How does a small protein take hold of a site that combines greasy side chains, charged neighbours and a strand whose backbone can take hydrogen-bond partners? That is the problem posed by the BON domain-containing protein of Geodermatophilus obscurus. Every structure and binding effect described here is computed, and none is an experimental measurement.

Target sequence: MSEMSTDRSPELGQYEIRLEGRLHSRWAAWFDGMSLTNESDGTTVLSGPVVDQAALHGLLQKVRDAGLPLISVAQVDPPRPMCPAPSLADPSTHTGRST

Starting minibinder, 91 residues: SSRFRFIVKGDTLELTYIYTDKDGNTYVLTGTGKLDPDDGKYHITFKLEKYDKDGELLREKTRELVSDSKNPFDIFFLMMRAIKALLDAAQ

Folding the sequences together gives this model.
């Protein structure tokens, strides 16, 4: 049992995988929760959540088995309930004026 | 949090990876691969920059790889392994 791989990969997020060529919509069930879109330019886009790097790896192996050339893989930001979250507010509040 | 993009554009591969750890260090990794017409292999250059929470550059490292495969899936997996190795070395 060799668990040397550190699971520090991209966090849970939305991914978009673009392939050259078209896949029949029946393939969508094979990709477990990914949305499959055939675009008019002759490409296929898979999009959806991926929970960790092992799931991404398994997903891309399934994509390879579909036989279409890979165009891109991207992690995209999912919609957020509060887009202007004060992501850096904590450092600035105490840095501004603490004794 | 993290941001990742890998794009295949003809004979060029582009990769961007940005990761911020729990201590606030930001890792900016950029990669470019080009198909060399002389040997028919992709030659890939990665650059990693590590910044602390205040934006100070702590570390910079460049790594070069050559892929024996022209298959973009194989190159993607190679790049993902290289990203892991660079991140581990920069910690």

At the start, the binder's first strand pairs with a target strand: binder Phe4, Phe6 and Val8 make backbone hydrogen bonds to target Gln75, Val73 and Ile71, respectively. The binder's helix sets Phe73, Phe76 and Phe77 against a target helix, and binder Asp74 forms a salt bridge with target Arg64. Each trial makes substitutions in the best binder so far, called the baseline, and is compared with it.

Trial 1. Binder Leu57 sits in a loop, with no lasting target contact. Does Leu57Phe send binding up, down, or leave it flat?

Prediction: Flat, so the baseline stays. The binder shifts, but the ring finds no steady partner either, which probably explains the lack of effect.

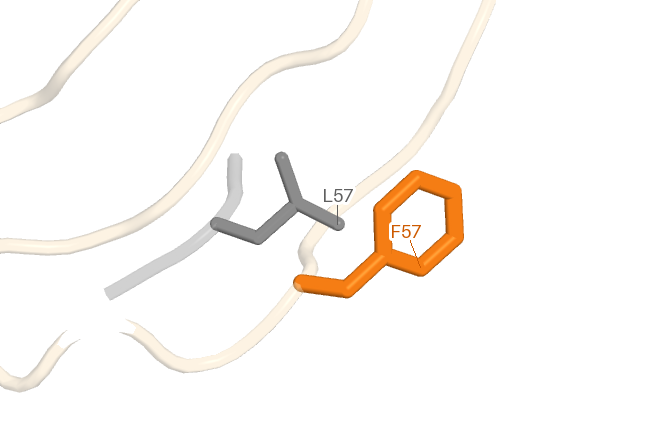
Leu57Phe, with the old side chain gray and the new one orange; target residues, blue in other close-ups, are too distant to appear. In every panel, a dashed line is a polar contact in that particular model; the text follows the consensus of the predictions, so the two can differ.

Trial 2. In the binder's first strand, Ser2 hydrogen-bonds to target Gln75 and Phe6 rests on target Leu70. Does Ser2Arg + Phe6Trp gain or lose affinity?

Prediction: It loses affinity and is set aside. No reliable bound arrangement emerges, so contacts cannot explain the loss or assign it to either substitution.

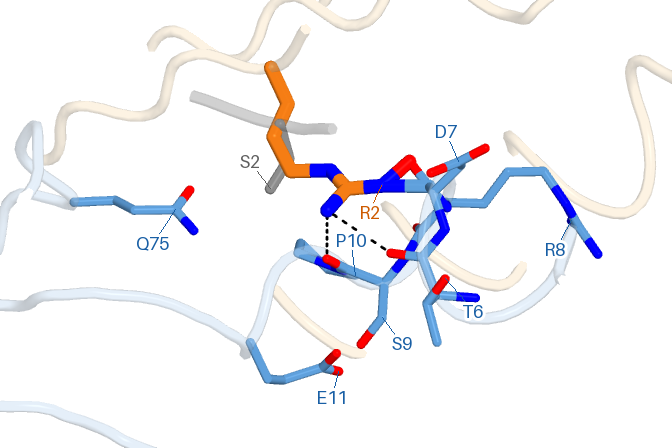
Ser2Arg, with target residues Thr6 through Glu11 and Gln75.

Trial 3. Phe76, in the binder's helix, lies against target Leu60 and Val73. True or false: would Phe76Leu favor binding?

Prediction: True, by a large margin, and this becomes the baseline. Leu76 keeps only the Leu60 contact, but the binder repositions: its Met80 now meets target Leu56 and His57, and its Arg3 forms a salt bridge with target Asp77. A smaller hydrophobic side chain may let the helix settle where the ring holds it off.

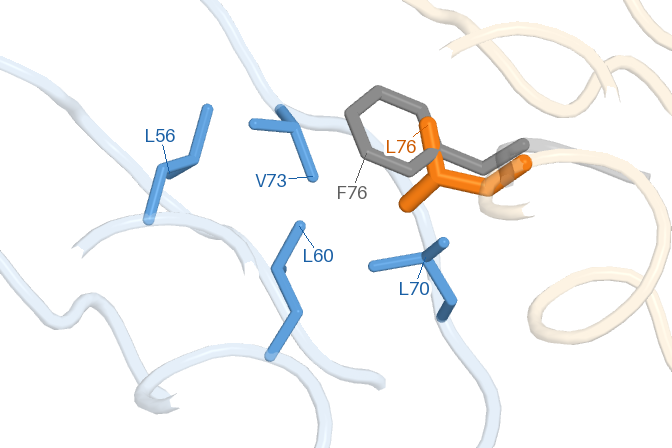
Phe76Leu among target Leu56, Leu60, Leu70 and Val73.

Trial 4. Binder Ser2 now grazes target Glu11 and Gln75, while binder Arg3 pairs with target Asp77. Might Ser2Asn + Arg3Tyr be expected to bind more poorly?

Prediction: No; binding should be similar, and the baseline stands. Asn2 brushes target Leu12 and Gln75, and Tyr3 brushes target Gln75 and Pro78. The salt bridge seems dispensable, perhaps because water competes for its charges.

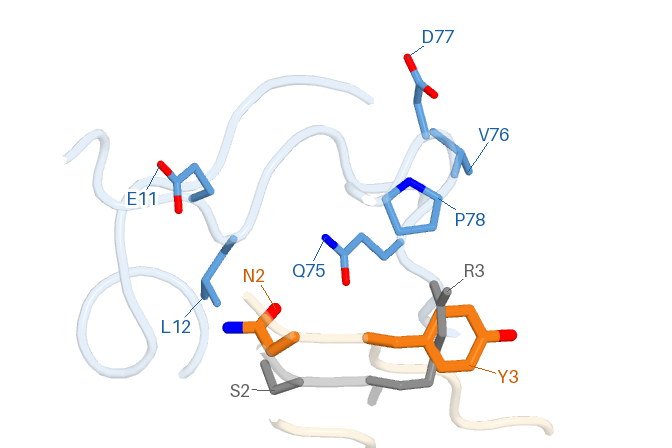
Ser2Asn + Arg3Tyr near target Glu11, Leu12, Gln75, Asp77 and Pro78.

Trial 5. Neither Lys84 nor Asp88, on the binder's helix, touches the target consistently. Is Lys84Ile + Asp88Ala a good or a bad idea for binding?

Prediction: A good idea; computed affinity rises, and both substitutions join the baseline. Neither new residue makes steady contact, so the interface offers no explanation. Alanine generally suits helices better than aspartate, but the two effects cannot be separated.

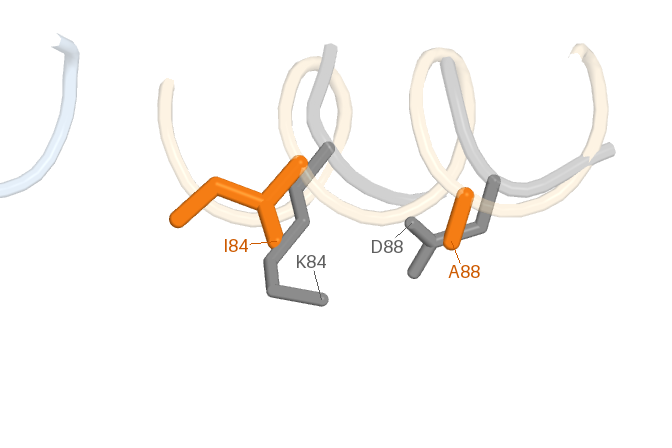
Lys84Ile + Asp88Ala, with no target residue near enough to draw.

Trial 6. In this baseline, binder Ser2 skims target Gln75 and binder Arg3 still pairs with target Asp77. Is Ser2Asn + Arg3Tyr going to bind worse here?

Prediction: No, about equally, and it is not kept. The binder moves, laying Tyr3 against target Pro78 and Pro81, while Asn2 lightly touches target Gln75, Pro78 and Pro79. Contact between the ring and the prolines may offset whatever the salt bridge supplies.

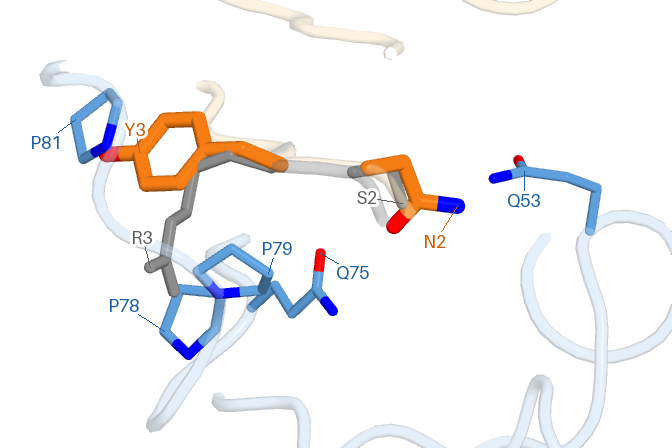
Ser2Asn + Arg3Tyr near target Gln75, Pro78, Pro79 and Pro81, with the old binder overlaid on the new position.

Trial 7. On the binder's strand, the Phe4 ring nestles against target Tyr15 and Val73. Up, down, or flat: how does Phe4Ala affect binding?

Prediction: Down sharply, so Phe4 stays. Ala4 retains the backbone hydrogen bond to target Gln75 but loses both side-chain contacts, and the binder shifts. Strand pairing apparently needs the support of buried nonpolar surface.

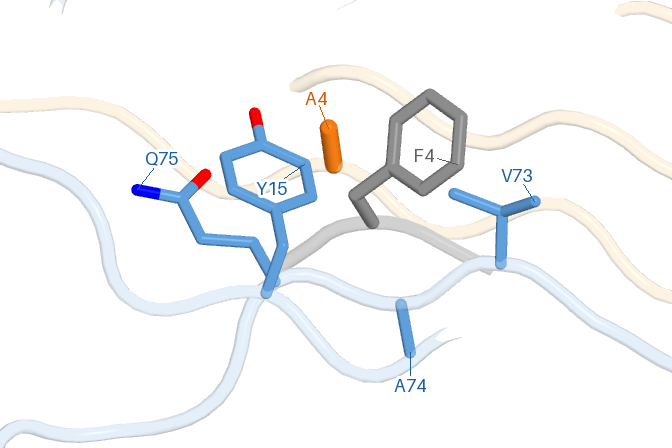
Phe4Ala with target Tyr15, Val73, Ala74 and Gln75.

Trial 8. Binder Ser2 grazes target Gln75, and binder Phe6 covers target Leu70. Does Ser2Thr + Phe6Leu gain or lose affinity?

Prediction: It loses a great deal and is dropped. In the shifted complex, Thr2 leans on Gln75, while Leu6 keeps its backbone bond to target Val73 but leaves Leu70. Leucine's shorter reach is a plausible cause, though it is not tested alone.

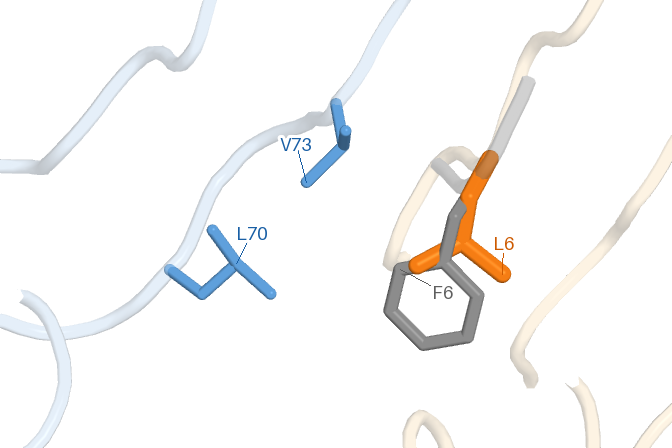
Phe6Leu beside target Leu70 and Val73.

Trial 9. Binder Arg3 pairs with target Asp77, whereas Leu87 on the binder's helix has no regular target partner. True or false: would Arg3Tyr + Leu87Ile favor binding?

Prediction: False; binding would be essentially unaffected, and the baseline remains. The binder shifts, Tyr3 just reaches target Gln75, and Ile87 stays out of contact. Again the salt bridge looks optional.

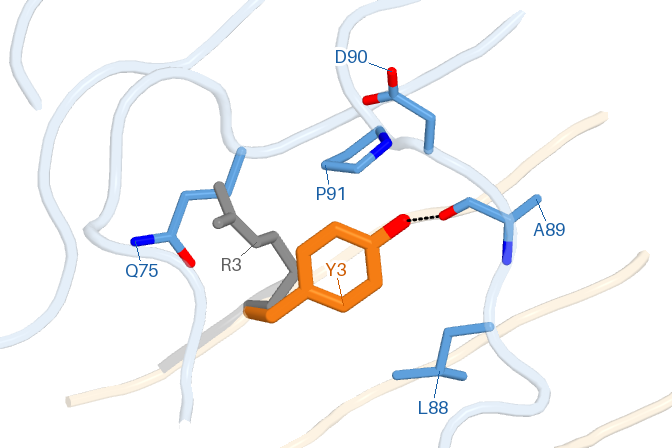
Arg3Tyr with target Gln75 and Leu88 through Pro91, the old binder superimposed on the new position.

Trial 10. Binder Phe4 contacts target Tyr15 and Val73. Might Phe4Tyr, which adds a hydroxyl to the ring, be expected to bind more poorly?

Prediction: Yes, much poorer binding is expected, and Phe4 is retained. Tyr4 keeps Tyr15 and its backbone bond, but its ring trades Val73 for target Gln75. As the binder moves, its Ser2 bonds to the Gln75 backbone and its Ile84 meets target Gln53, without making up the loss. A polar hydroxyl probably fits this nonpolar spot badly; like alanine, tyrosine gives up Val73.

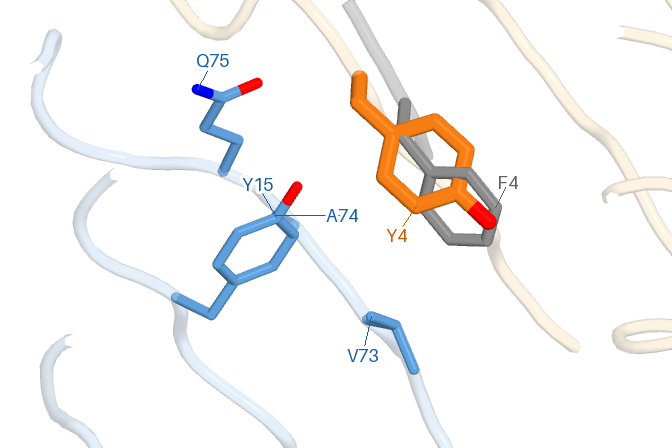
Phe4Tyr with target Tyr15, Val73, Ala74 and Gln75.

Trial 11. Ile7 in the binder's strand brushes target Ile71 and Ser72, and Asn71 in a binder loop brushes target Arg64. Is Ile7Glu + Asn71Arg a good or a bad idea?

Prediction: Neither, really. Modelled binding holds steady, as does the baseline. Glu7 keeps the same light contacts, Arg71 has no steady partner, and a shift brings binder Phe73 onto target Leu60. Both positions seem peripheral enough to accept a charge.

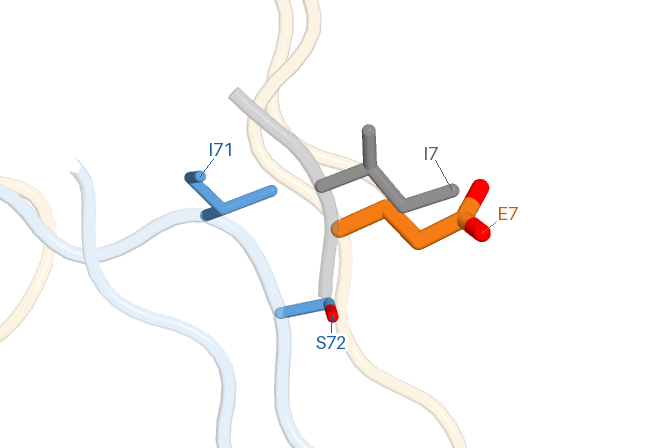
Ile7Glu beside target Ile71 and Ser72.

Trial 12. Ile83, on the binder's helix, has no lasting target contact. Is Ile83Arg going to bind worse?

Prediction: No, about equally, so it is not carried forward. Arg83 forms a salt bridge with target Glu11, while binder Tyr19 and Ile84 reach target Pro10 and Gln53, respectively. The cost of taking water from the charges may cancel the benefit of pairing them.

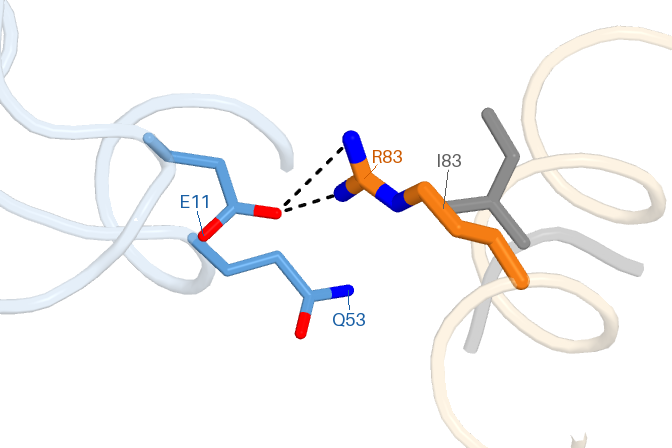
Ile83Arg with target Glu11 and Gln53.

Trial 13. Binder Ser2 lightly touches target Gln75, and binder Phe6 sits on target Leu70. Does Ser2Gln + Phe6Leu move binding up, down, or not at all?

Prediction: Far down; the baseline is unchanged. Gln2 hydrogen-bonds through its backbone to Gln75, but Leu6 again lets go of Leu70. The shifted binder gains a contact from its Phe4 to target Leu56 and loses the salt bridge from its Asp74 to target Arg64. Two large losses sharing Phe6Leu point toward the missing ring.

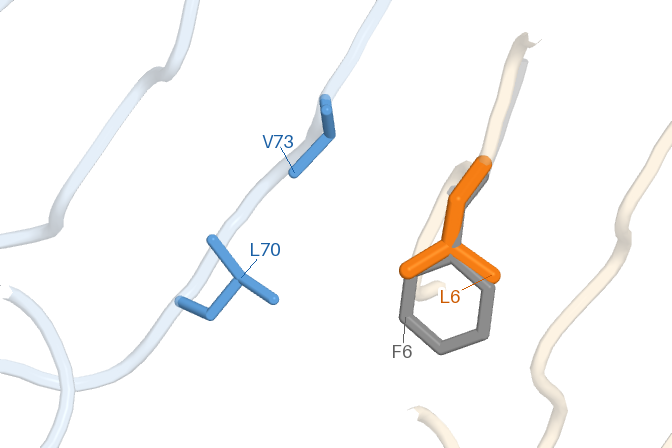
Phe6Leu with target Leu70 and Val73.

Trial 14. Met80, on the binder's helix, fits against target Leu56, His57 and Leu60. Does Met80Phe gain or lose affinity?

Prediction: It loses heavily, and Met80 stays. Phe80 reaches both leucines but not His57, and the binder is displaced. Flexible methionine probably follows this surface in a way that a rigid ring cannot.

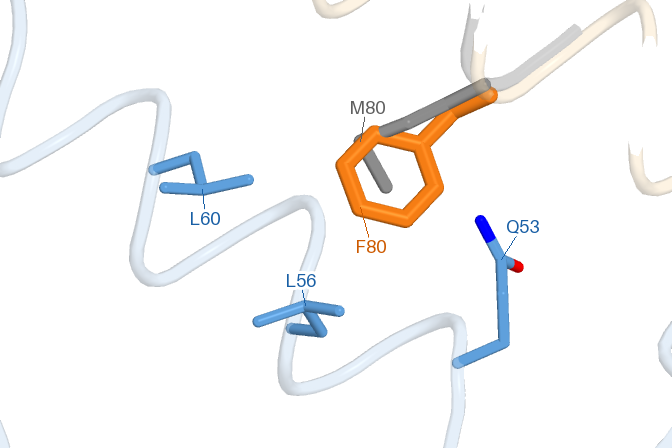
Met80Phe near target Gln53, Leu56 and Leu60, with the old binder overlaid on the new position.

Trial 15. Binder Leu76 touches target Leu60, and its neighbour Phe77 spans target His57, Leu60 and Gln61. True or false: would Leu76Met + Phe77Met favor binding?

Prediction: False; it would strongly disfavor binding, and it is discarded. Both methionines keep the old partners, and Met76 adds target Leu70 and Val73. After a shift, binder Ser2 and Tyr19 also reach target Pro10. These contacts do not explain the loss; two flexible chains may fit less snugly or cost more to immobilize.

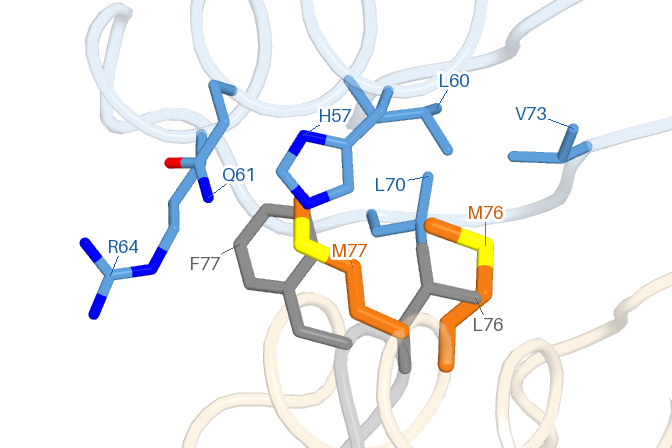
Leu76Met + Phe77Met among target His57, Leu60, Gln61, Arg64, Leu70 and Val73.

Trial 16. On the binder's helix, Phe73 lies against target Val63, Arg64 and Leu70, and Leu76 against target Leu60. Might Phe73Tyr + Leu76Gly bind more poorly?

Prediction: Yes, far poorer binding is expected, and the baseline holds. Tyr73 keeps its partners and hydrogen-bonds to the backbone of target Leu68, and binder Tyr19 meets target Pro10, but Gly76 loses contact. Glycine probably leaves a gap and loosens the helix, although the tyrosine may share the blame.

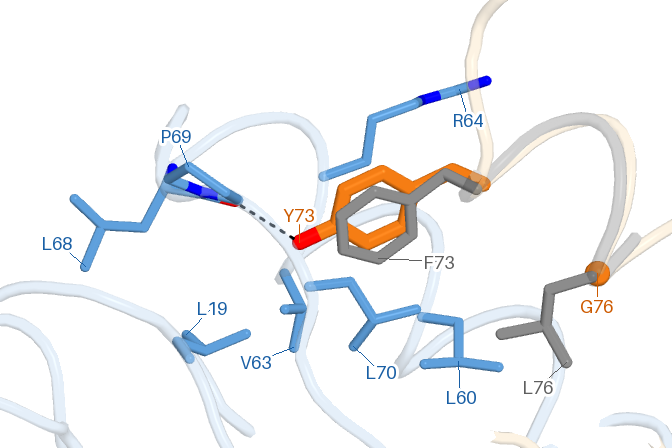
Phe73Tyr + Leu76Gly among target Leu60, Val63, Arg64, Leu68 and Leu70.

Trial 17. Binder Ser2 skims target Gln75, and binder Phe6 rests on target Leu70. Is Ser2Tyr + Phe6Ile going to bind worse?

Prediction: Yes, much worse, and it is not kept. Tyr2 finds no steady partner, and Ile6 retains only its backbone bond to target Val73. The binder shifts, taking its Phe4 off Val73 and its Met80 off target His57 and Leu60. Losing the ring may unsettle both strand and helix, though Tyr2 could contribute.

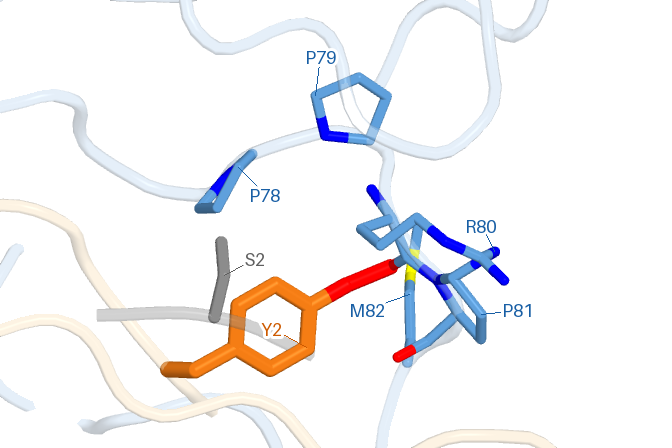
Ser2Tyr near target Pro78 through Met82, with the old binder superimposed on the new position.

The best design overall carries Phe76Leu + Lys84Ile + Asp88Ala. It is predicted to bind far better than the start, and its interface is modelled with confidence.

Final sequence: SSRFRFIVKGDTLELTYIYTDKDGNTYVLTGTGKLDPDDGKYHITFKLEKYDKDGELLREKTRELVSDSKNPFDILFLMMRAIIALLAAAQ

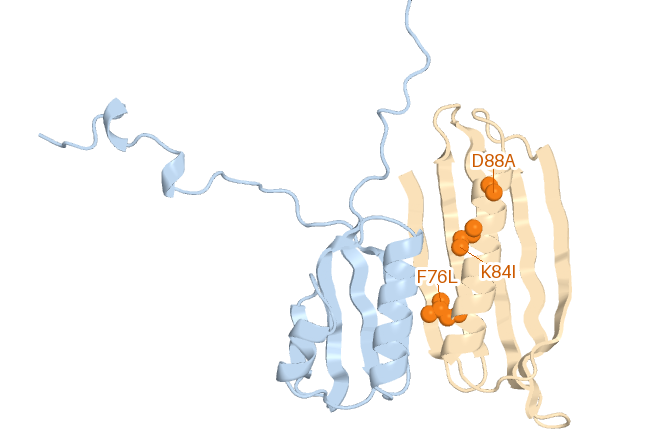
The whole final complex, with the target pale blue, the binder pale orange and the side chains that differ from the start as orange spheres.

What does this target want from a binder? The predictions favor a strand paired with target Ile71, Val73 and Gln75 and backed by nonpolar side chains: binder Phe4 on target Tyr15 and Val73, and binder Phe6 and Val8 around target Leu70. Position 4 prefers phenylalanine to both alanine and tyrosine. Position 6 appears to prefer it too, although every replacement comes with a change at position 2.

On the binder's helix, the predictions favor a medium-sized leucine at 76 and a flexible methionine at 80, both against target Leu60. Binder Phe73 and Phe77 complete that hydrophobic face, beside the Asp74 salt bridge to target Arg64, though none of these is tested alone. Binder Ile84 and Ala88 are favored as a pair despite making no steady contact, while salt bridges from binder positions 3 and 83 make little computed difference. The predictions advise against rings at 76 or 80, stripping side chains from the hydrophobic core, and assuming that extra contacts mean a better fit.